# A Nanobody on a Zinc-Ribbon Knuckle: A Study in Charge and Fit

Between two cysteines of a zinc ribbon, a motif whose cysteines typically hold a zinc ion, sat a proline followed by a histidine. This small, stiff, exposed turn was the most distinctive feature of the site studied here. The target was a C4-type zinc ribbon domain-containing protein from candidate division WOR-3 bacterium, and the binder was a nanobody.

Target sequence: MNPTLELLRALEEFDMIIRDLQRPDYKKLGFAMGKNVVLFLKSVEEEREKIRKKIDKNLLAEYDRIKKRYGERVVVQVVKDFCGGCYVKLPSGIAARCQNEILTCPHCGRFLYRIK

Starting nanobody: EVQLLESGGGLVQAGDSLRLSCAASGRSISNNPMGWFRQAPGKEREFVAAISHDGRDTYYADSVKGRFTISRDNAKNTVYLQMNSLKPEDTAIYYCAARNTYLIGMPWRADMYDYWGQGTQVTVSS

Computed backbone of the complex, before any changes:
């Protein structure tokens, strides 16, 4: 897999962890953050910033734009030539090139990756 | 920064052809997807066509498929829109736009484009 796609996947994993731990319903239901969870969240935020610094600024801006639009599943797997985010069949040229290139779904704009 | 300048517009008869050019300056657009949009009086800006940075992927609005062709010449830092079989409904100001990355997802959305030209008028009379 392209190293930049690995970074984008890791970035999204950290973004989702941060979002989940900051959800109001966790705080409202008495799931107060313990000392270890606070330290963990701070560590995740630090690793997130390190990853963002390694990503080309224009790709990062596109990631942020798509994240703002959908909130989640910004970087998705191609499954049998379908976009794993919007479930539309990809043009065959796009689907074939995702192994070696950083591409986005023409329909939804999400970043595409293939395992292997 | 990149600056985009459209040219080739004008007044033509229905059925005629025109070729629009979009010359980029300030830096190379060889890594940038490019798009054409148009806006008729009293209407919202609408998507016409888009092309990937390397020309391998093109996208067209249904209203222009088969009549319009987007192309690029990266050596000349220029993008073209060949418009055949023009109709009065094609009358609009045509805008060239560029994306700041090589990614072309959602090519029809104007808010995915970061740089815009000033536009060139195309008028198609009956």
């Amino acid at each position: 897999m392209n190293p930049t796609l690995e970074l984008l996947r890791a970035l999204e994993e950290f973004d989702m962890i941060i979002r989940d731990l900051q959800r109001p319903d966790y705080k409202k239901l008495g799931f107060a953050m313990g000392k270890n969870v606070v330290l963990f969240l701070k560590s995740v935020e630090e690793e997130r910033e390190k990853i963002r610094k390694k990503i080309d600024k224009n790709l990062l801006a596109e990631y942020d734009r798509i994240k703002k639009r959908y909130g989640e599943r910004v970087v998705v797997q191609v499954v049998k030539d379908f976009c794993g985010g919007c479930y539309v069949k990809l043009p065959s040229g796009i689907a074939a090139r995702c192994q070696n290139e950083i591409l986005t779904c023409p329909h939804c704009g999400r970043f595409l990756y293939r395992i292997k | 920064e990149v600056q985009l300048l459209e040219s080739g517009g004008g007044l033509v008869q229905a059925g005629d052809s025109l070729r629009l050019s979009c010359a980029a300056s300030g830096r190379s657009i060889s890594n940038n997807p490019m798009g054409w949009f148009r806006q008729a009086p009293g209407k919202e800006r609408e998507f016409v066509a888009a092309i990937s940075h390397d020309g391998r992927d093109t996208y067209y609005a249904d209203s222009v498929k088969g009549r319009f062709t987007i192309s690029r010449d990266n050596a000349k830092n220029t993008v073209y829109l060949q418009m055949n079989s023009l109709k009065p409904e094609d009358t609009a100001i045509y805008y060239c736009a560029a994306r700041n990355t090589y990614l072309i997802g959602m090519p029809w959305r104007a808010d995915m484009y970061d740089y815009w030209g000033q536009g060139t008028q195309v008028t198609v009379s009956s």

Residues are numbered sequentially along each chain. The proline was the target's P106, between C105 and C108. Beside it ran a helix carrying L59, E62, R65 and R69, and nearby lay R97 and E101. The nanobody approached with its second and third binding loops, CDR2 and CDR3. Structures and binding changes alike came from a computer model judging predicted interfaces; nothing was measured. Each mutant was compared with the current lead, which at first was the starting nanobody.

## 1. D57G/Y102W

With D57G in CDR2 and Y102W in CDR3, predicted binding fell far below that of the current lead, which stayed in place. In the lead, the binder's D57 formed a salt bridge with the target's R97. Y102 packed on L59 and I102, and its side chain hydrogen-bonded to the backbone of I102. The mutant gave no reliable pose, so its new contacts could not be read. Glycine has no side chain to answer R97's charge, which may have contributed.

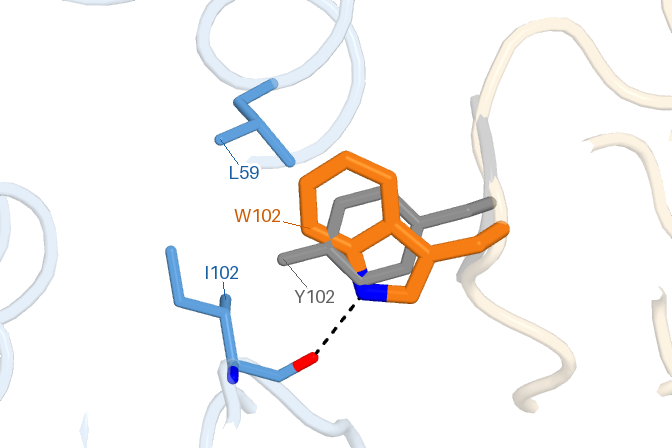
Close-up of Y102W, with the old side chain in gray, the new one in orange and the target's L59 and I102 in blue. In every panel, a dashed line is a polar contact in that particular model; a bond that most other predictions lack is treated as absent in the text.

## 2. D57P/P107D

Following D57P in CDR2 and P107D in CDR3, the nanobody was predicted to bind the target much more weakly, and the lead was kept. D57 had been paired with the target's R97, while the binder's P107 only grazed the target's P106. Again the model settled on no dependable arrangement. Proline, being uncharged, could not have replaced the salt bridge to R97, a likely part of the loss.

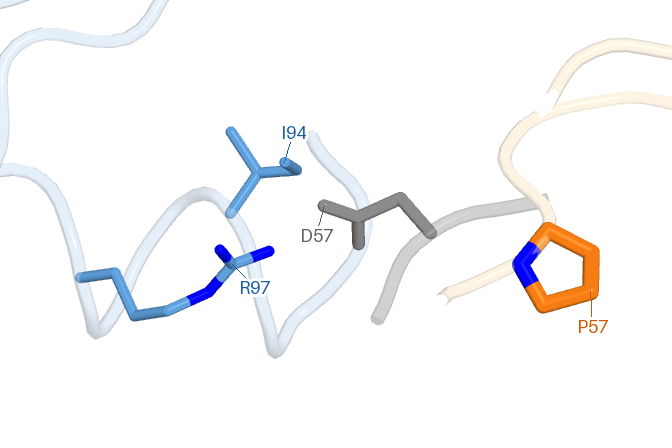
Close-up of D57P, laid onto the earlier design's pose, with the target's I94 and R97.

## 3. P107Y/M112L

The modelled grip of the P107Y/M112L variant, altered twice in CDR3, loosened greatly, and neither replacement was carried forward. The binder's P107 had made only slight contact with the target's P106. M112 had packed on R65 and hydrogen-bonded to it through its own backbone. No trustworthy pose emerged for Y107 or L112, so the contacts did not explain the result.

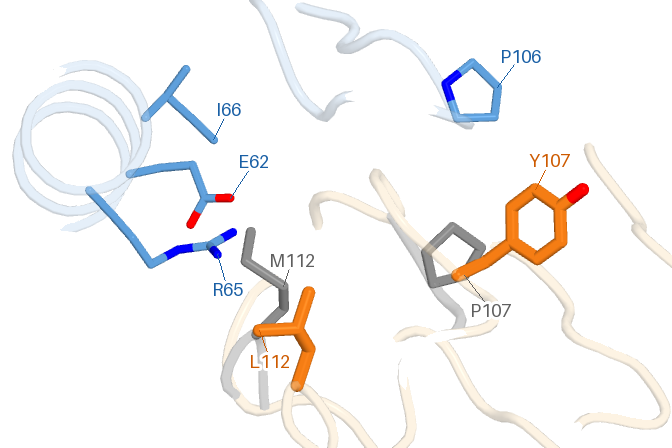
Close-up of M112L and P107Y, with the target's E62, R65, I66 and P106.

## 4. T101S/P107V

With T101S and P107V, both in CDR3, binding was predicted to rise plainly, and this mutant became the current lead. T101 had packed on the target's N58; S101 only brushed E62. N100 also lost its hydrogen bonds to N58, and Y102 its packing on I102. In exchange, V107 packed on the target's P106 and formed a backbone-to-backbone hydrogen bond with it, while the side chain of W108 hydrogen-bonded to the backbone of H107. A compact, nonpolar valine plausibly suited the proline surface, though the two replacements were never separated.

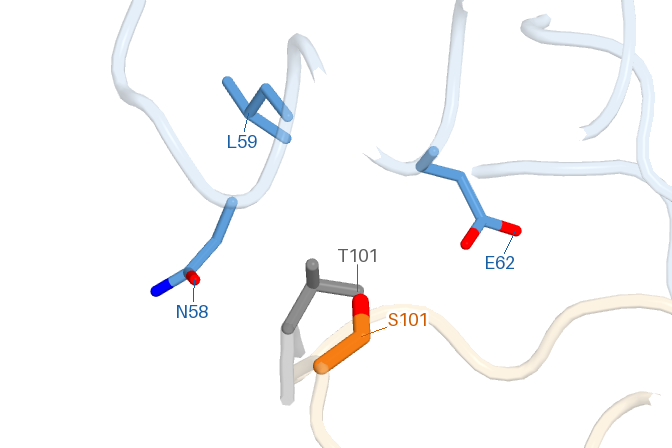
Close-up of T101S, with the target's N58, L59 and E62.

## 5. R56K/L103N

Following R56K in CDR2 and L103N in CDR3, the nanobody was expected to bind far more weakly, and the lead was unchanged. R56 had formed a salt bridge with the target's E101 despite lying near the like-charged R97. The binder's L103 had packed on L59, E62, I102, T104 and F111. The mutant's pose was too uncertain to interpret. Lysine preserved the positive charge, but asparagine put a polar group where leucine had met several nonpolar residues, perhaps the costlier change.

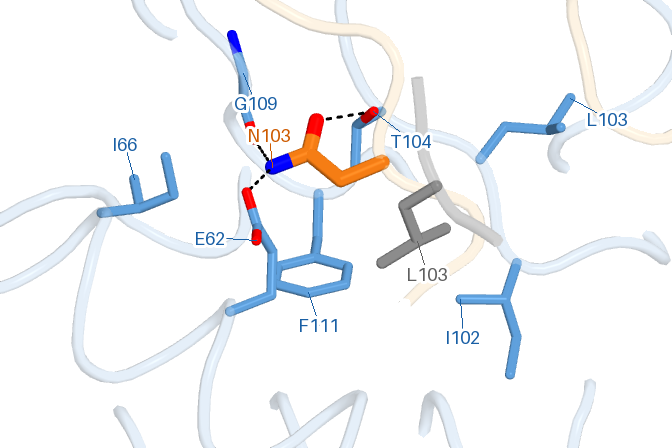
Close-up of L103N, with the target's E62, I66, I102, L103, T104, G109 and F111.

## 6. M106P/R109E

The grip of the M106P/R109E variant, with both replacements in CDR3, was predicted to tighten plainly, and it became the current lead. M106 had packed on the target's R69, H107 and C108; the binder's new P106 packed on C108 and G109. R109 had lain against R69, positive beside positive. E109 kept that packing and added a salt bridge, and M112 now touched R69 too. Turning a like-charge encounter into an attraction probably helped, but the share owed to proline is unknown.

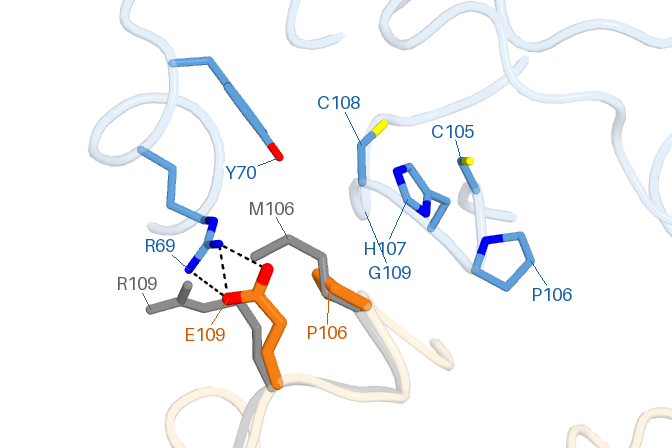
Close-up of M106P and R109E, with the target's R69, Y70, C105, P106, H107, C108 and G109.

## 7. P33A/W108G

With P33A in CDR1 and W108G in CDR3, predicted binding again rose plainly, and the mutant became the current lead. Neither P33 nor A33 held a steady contact with the target. W108 had packed on H107, whereas G108 touched nothing steadily, and R56 lost its packing on R97. Contacts disappeared while predicted binding improved, so the interface did not explain the gain.

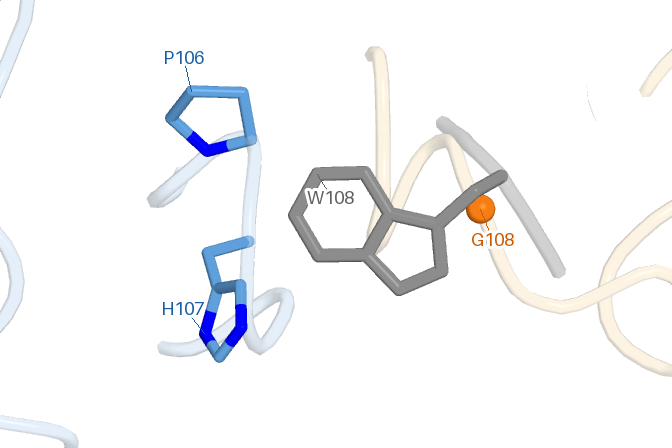
Close-up of W108G, with the target's P106 and H107.

## 8. D57W/P106K

Following D57W in CDR2 and P106K in CDR3, the nanobody was predicted to bind much more weakly, and the lead stood. W57 packed on the target's G93, I94, R97 and L103, but D57's salt bridge with R97 was gone. K106 kept the contact with C108 and lost the one with G109; M112 no longer packed on R69. The broad new surface of tryptophan apparently did not make up for the missing negative charge, if position 57 drove the result.

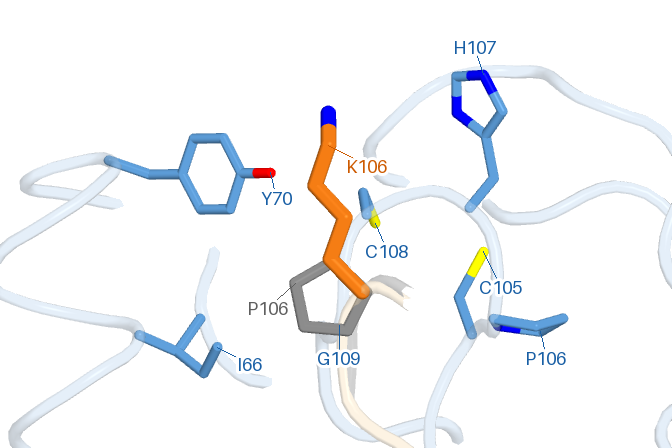
Close-up of P106K, with the target's I66, Y70, C105, P106, H107, C108 and G109.

## 9. Y102F/D114A

The modelled grip of the Y102F/D114A variant, changed at two CDR3 positions, loosened greatly, so the lead was retained. F102 still packed on the target's L59 and also reached I102. A114 made no steady contact, where D114 had formed a salt bridge with R65. Elsewhere, I104 lost its packing on the target's P106 and E109 its packing on R69, while R99 no longer lay close to R65. The missing charge at 114 is the likelier culprit, since phenylalanine kept its packing.

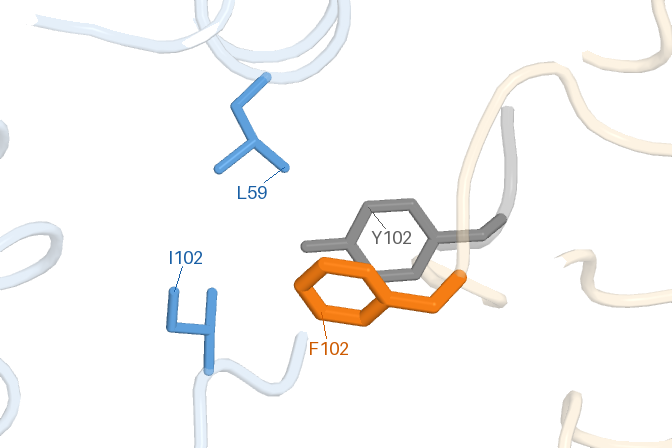
Close-up of Y102F, with the target's L59 and I102.

## 10. R56S/R99N

With R56S in CDR2 and R99N in CDR3, predicted binding dropped far below the current lead, which was kept. R56 had paired with the target's E101, and R99 with E62. S56 merely skimmed R97, and N99 had no steady contact. Two uncharged side chains had replaced two arginines, and losing both salt bridges probably outweighed any relief from the nearby like charges of R97 and R65.

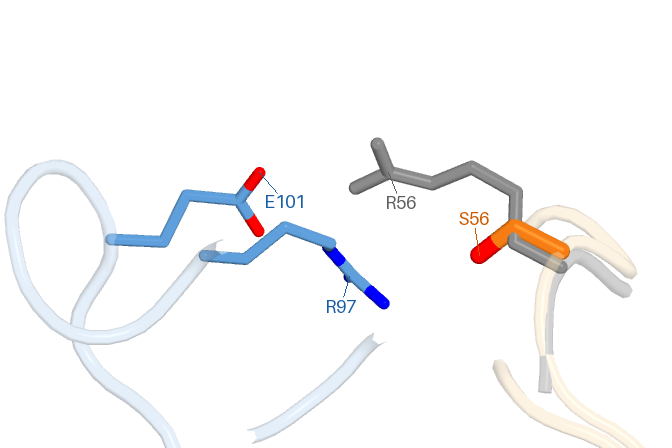
Close-up of R56S, with the target's R97 and E101.

## 11. R56I/Y59E

Following R56I and Y59E, both in CDR2, the nanobody was computed to bind far more weakly, and the lead remained. I56 made only a glancing contact with R97 and lost the salt bridge with E101. E59 still packed on the target's P106, as Y59 had. G105 lost its backbone hydrogen bond to T104. Isoleucine could offer E101 no opposite charge, one probable reason for the fall.

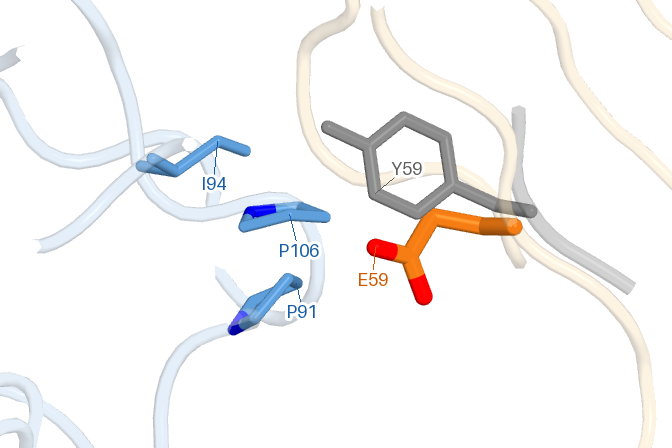
Close-up of Y59E, with the target's P91, I94 and P106.

## 12. L103F/P106L

The grip of the L103F/P106L variant, with both replacements in CDR3, was predicted to loosen plainly, and the lead was kept. F103 held all of L103's contacts, with L59, E62, T104 and F111, and added I102. L106 packed on the target's R69 and C108 and formed a backbone-to-backbone hydrogen bond with its P106, but left G109. Meanwhile Y102 lost L59, I104 lost the target's P106, and E109 lost its packing on R69. The larger side chains may have displaced these neighbors.

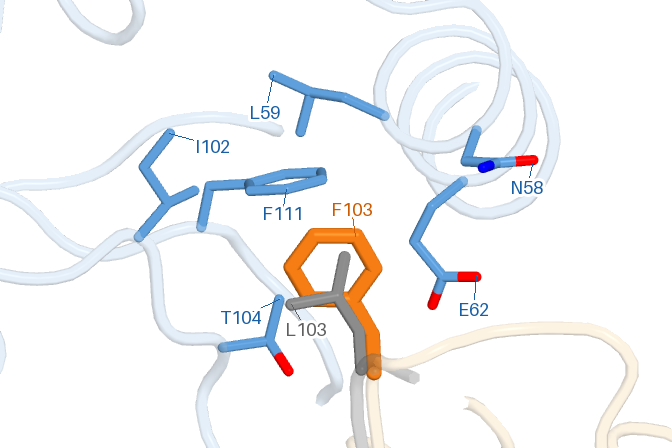
Close-up of L103F, with the target's N58, L59, E62, I102, T104 and F111.

## 13. E109K/Y113V

With E109K and Y113V in CDR3, binding was predicted to fall plainly, leaving the lead in place. E109 had packed on R69 and formed a salt bridge with it; K109 set a second positive charge beside it. Position 113 hardly met R65 before or after. M112 gained a backbone hydrogen bond to R65, evidently too little to compensate. Repulsion at R69 is the simplest inference.

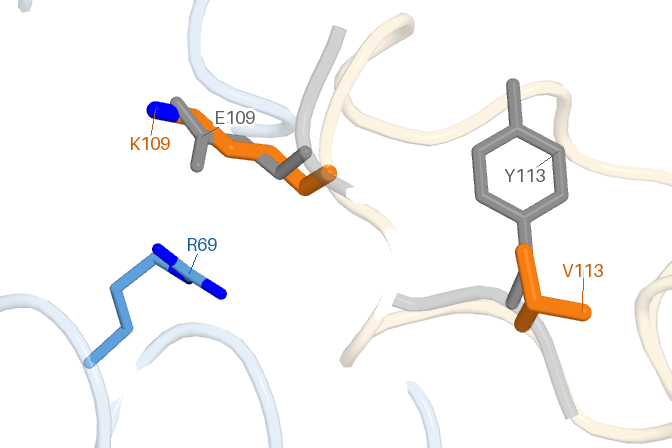
Close-up of E109K and Y113V, with the target's R69.

## 14. Y59L/P106I

Following Y59L in CDR2 and P106I in CDR3, the nanobody was predicted to bind much more weakly, and the lead was unchanged. The whole pose shifted. L59 on the binder still packed on the target's P106, and I106 now did too, abandoning C108 and G109. R56 gained packing on R97, D57 on I94, and I104 on the target's L59. However, the binder's L103 lost E62, T104 and F111. Giving up that well-buried leucine contact may have cost more than the new packing returned.

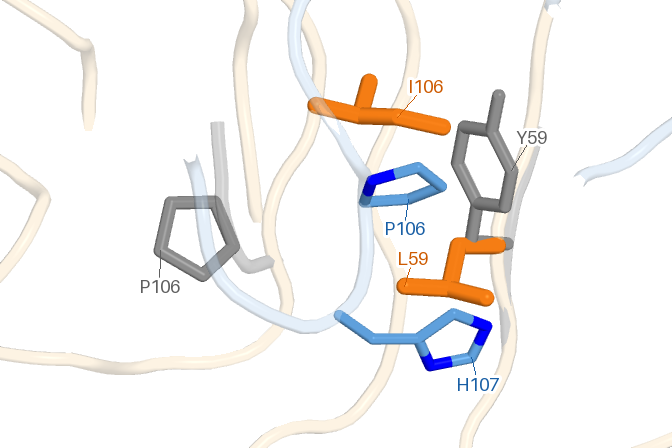
Close-up of P106I and Y59L, with the old binder laid onto the new pose and the target's P106 and H107.

## 15. Y59H/D111F

The modelled grip of the Y59H/D111F variant, changed in CDR2 and CDR3, loosened plainly, and the lead was kept. H59 continued to pack on the target's P106. F111 on the binder kept the backbone hydrogen bond to R65 but exchanged D111's salt bridge with R69 for packing, while M112 lost its own contact with R69. An uncharged ring was probably a poor substitute for the carboxylate facing arginine.

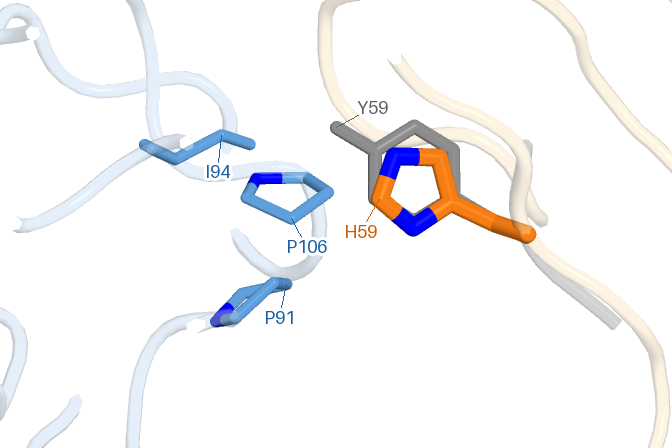
Close-up of Y59H, with the target's P91, I94 and P106.

## 16. R99I/D111N

With R99I and D111N in CDR3, predicted binding fell far below the current lead, which again stood. I99 barely met R65 and lost R99's salt bridge with E62. N111 had no steady contact, so both the salt bridge with R69 and the backbone hydrogen bond to R65 vanished. Asparagine is close to aspartate in size but neutral, so missing charge, here and at position 99, is the likely reason.

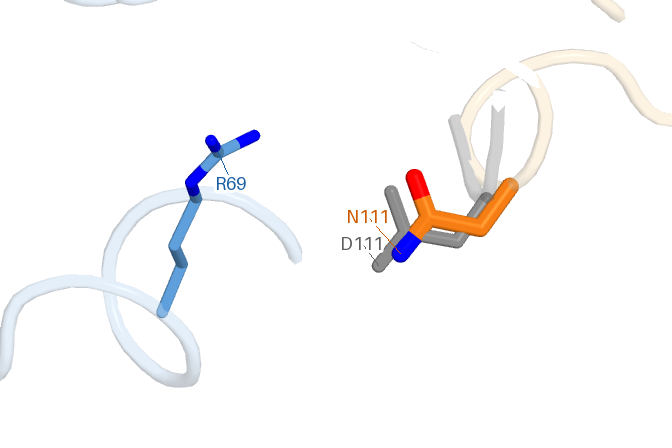
Close-up of D111N, with the target's R69.

## The overall best

The best design was the mutant from the seventh trial, carrying P33A, T101S, M106P, P107V, W108G and R109E. It was predicted to bind far more strongly than the starting nanobody.

Final nanobody: EVQLLESGGGLVQAGDSLRLSCAASGRSISNNAMGWFRQAPGKEREFVAAISHDGRDTYYADSVKGRFTISRDNAKNTVYLQMNSLKPEDTAIYYCAARNSYLIGPVGEADMYDYWGQGTQVTVSS

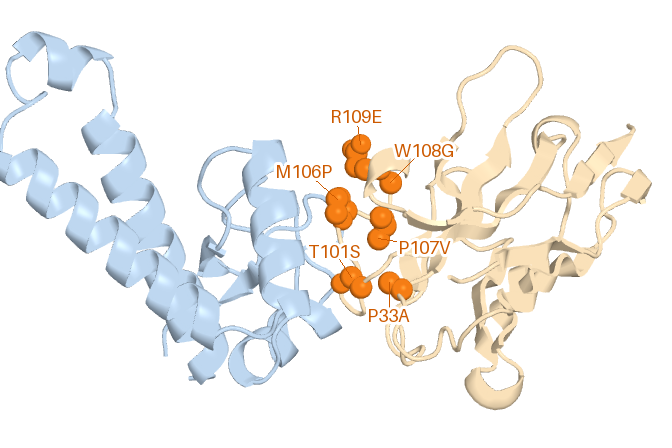
The whole final complex, with the target in pale blue, the binder in pale orange and the side chains that differ from the start as orange spheres.

## What this target wants from a binder

The predictions favor a binder that answers the target's charges one by one. Acidic side chains suited positions 57, 109, 111 and 114, facing R97, R69, R69 and R65. Arginine suited positions 56 and 99, facing E101 and E62. Every neutral replacement tried at these six sites, and the lysine at 109, came with a predicted loss. Even the charge-preserving R56K did, though alongside L103N. All these replacements were tested in pairs, so the cost of each remains uncertain.

Between the charges, the predictions favor a nonpolar side chain at 103, where leucine outdid both asparagine and the larger phenylalanine, and tyrosine at 59 and 102. At 106, proline was kept over lysine, leucine and isoleucine. At 107, valine fared well against the target's P106, while aspartate and tyrosine did not. Glycine at 108 was accepted for reasons the contacts do not show.

What to avoid, on this evidence, is positive charge beside R69, neutral side chains opposite the charged residues, and the assumption that more contact means better binding: W57 gained packing in a mutant that lost, and G108 gave it up in one that won.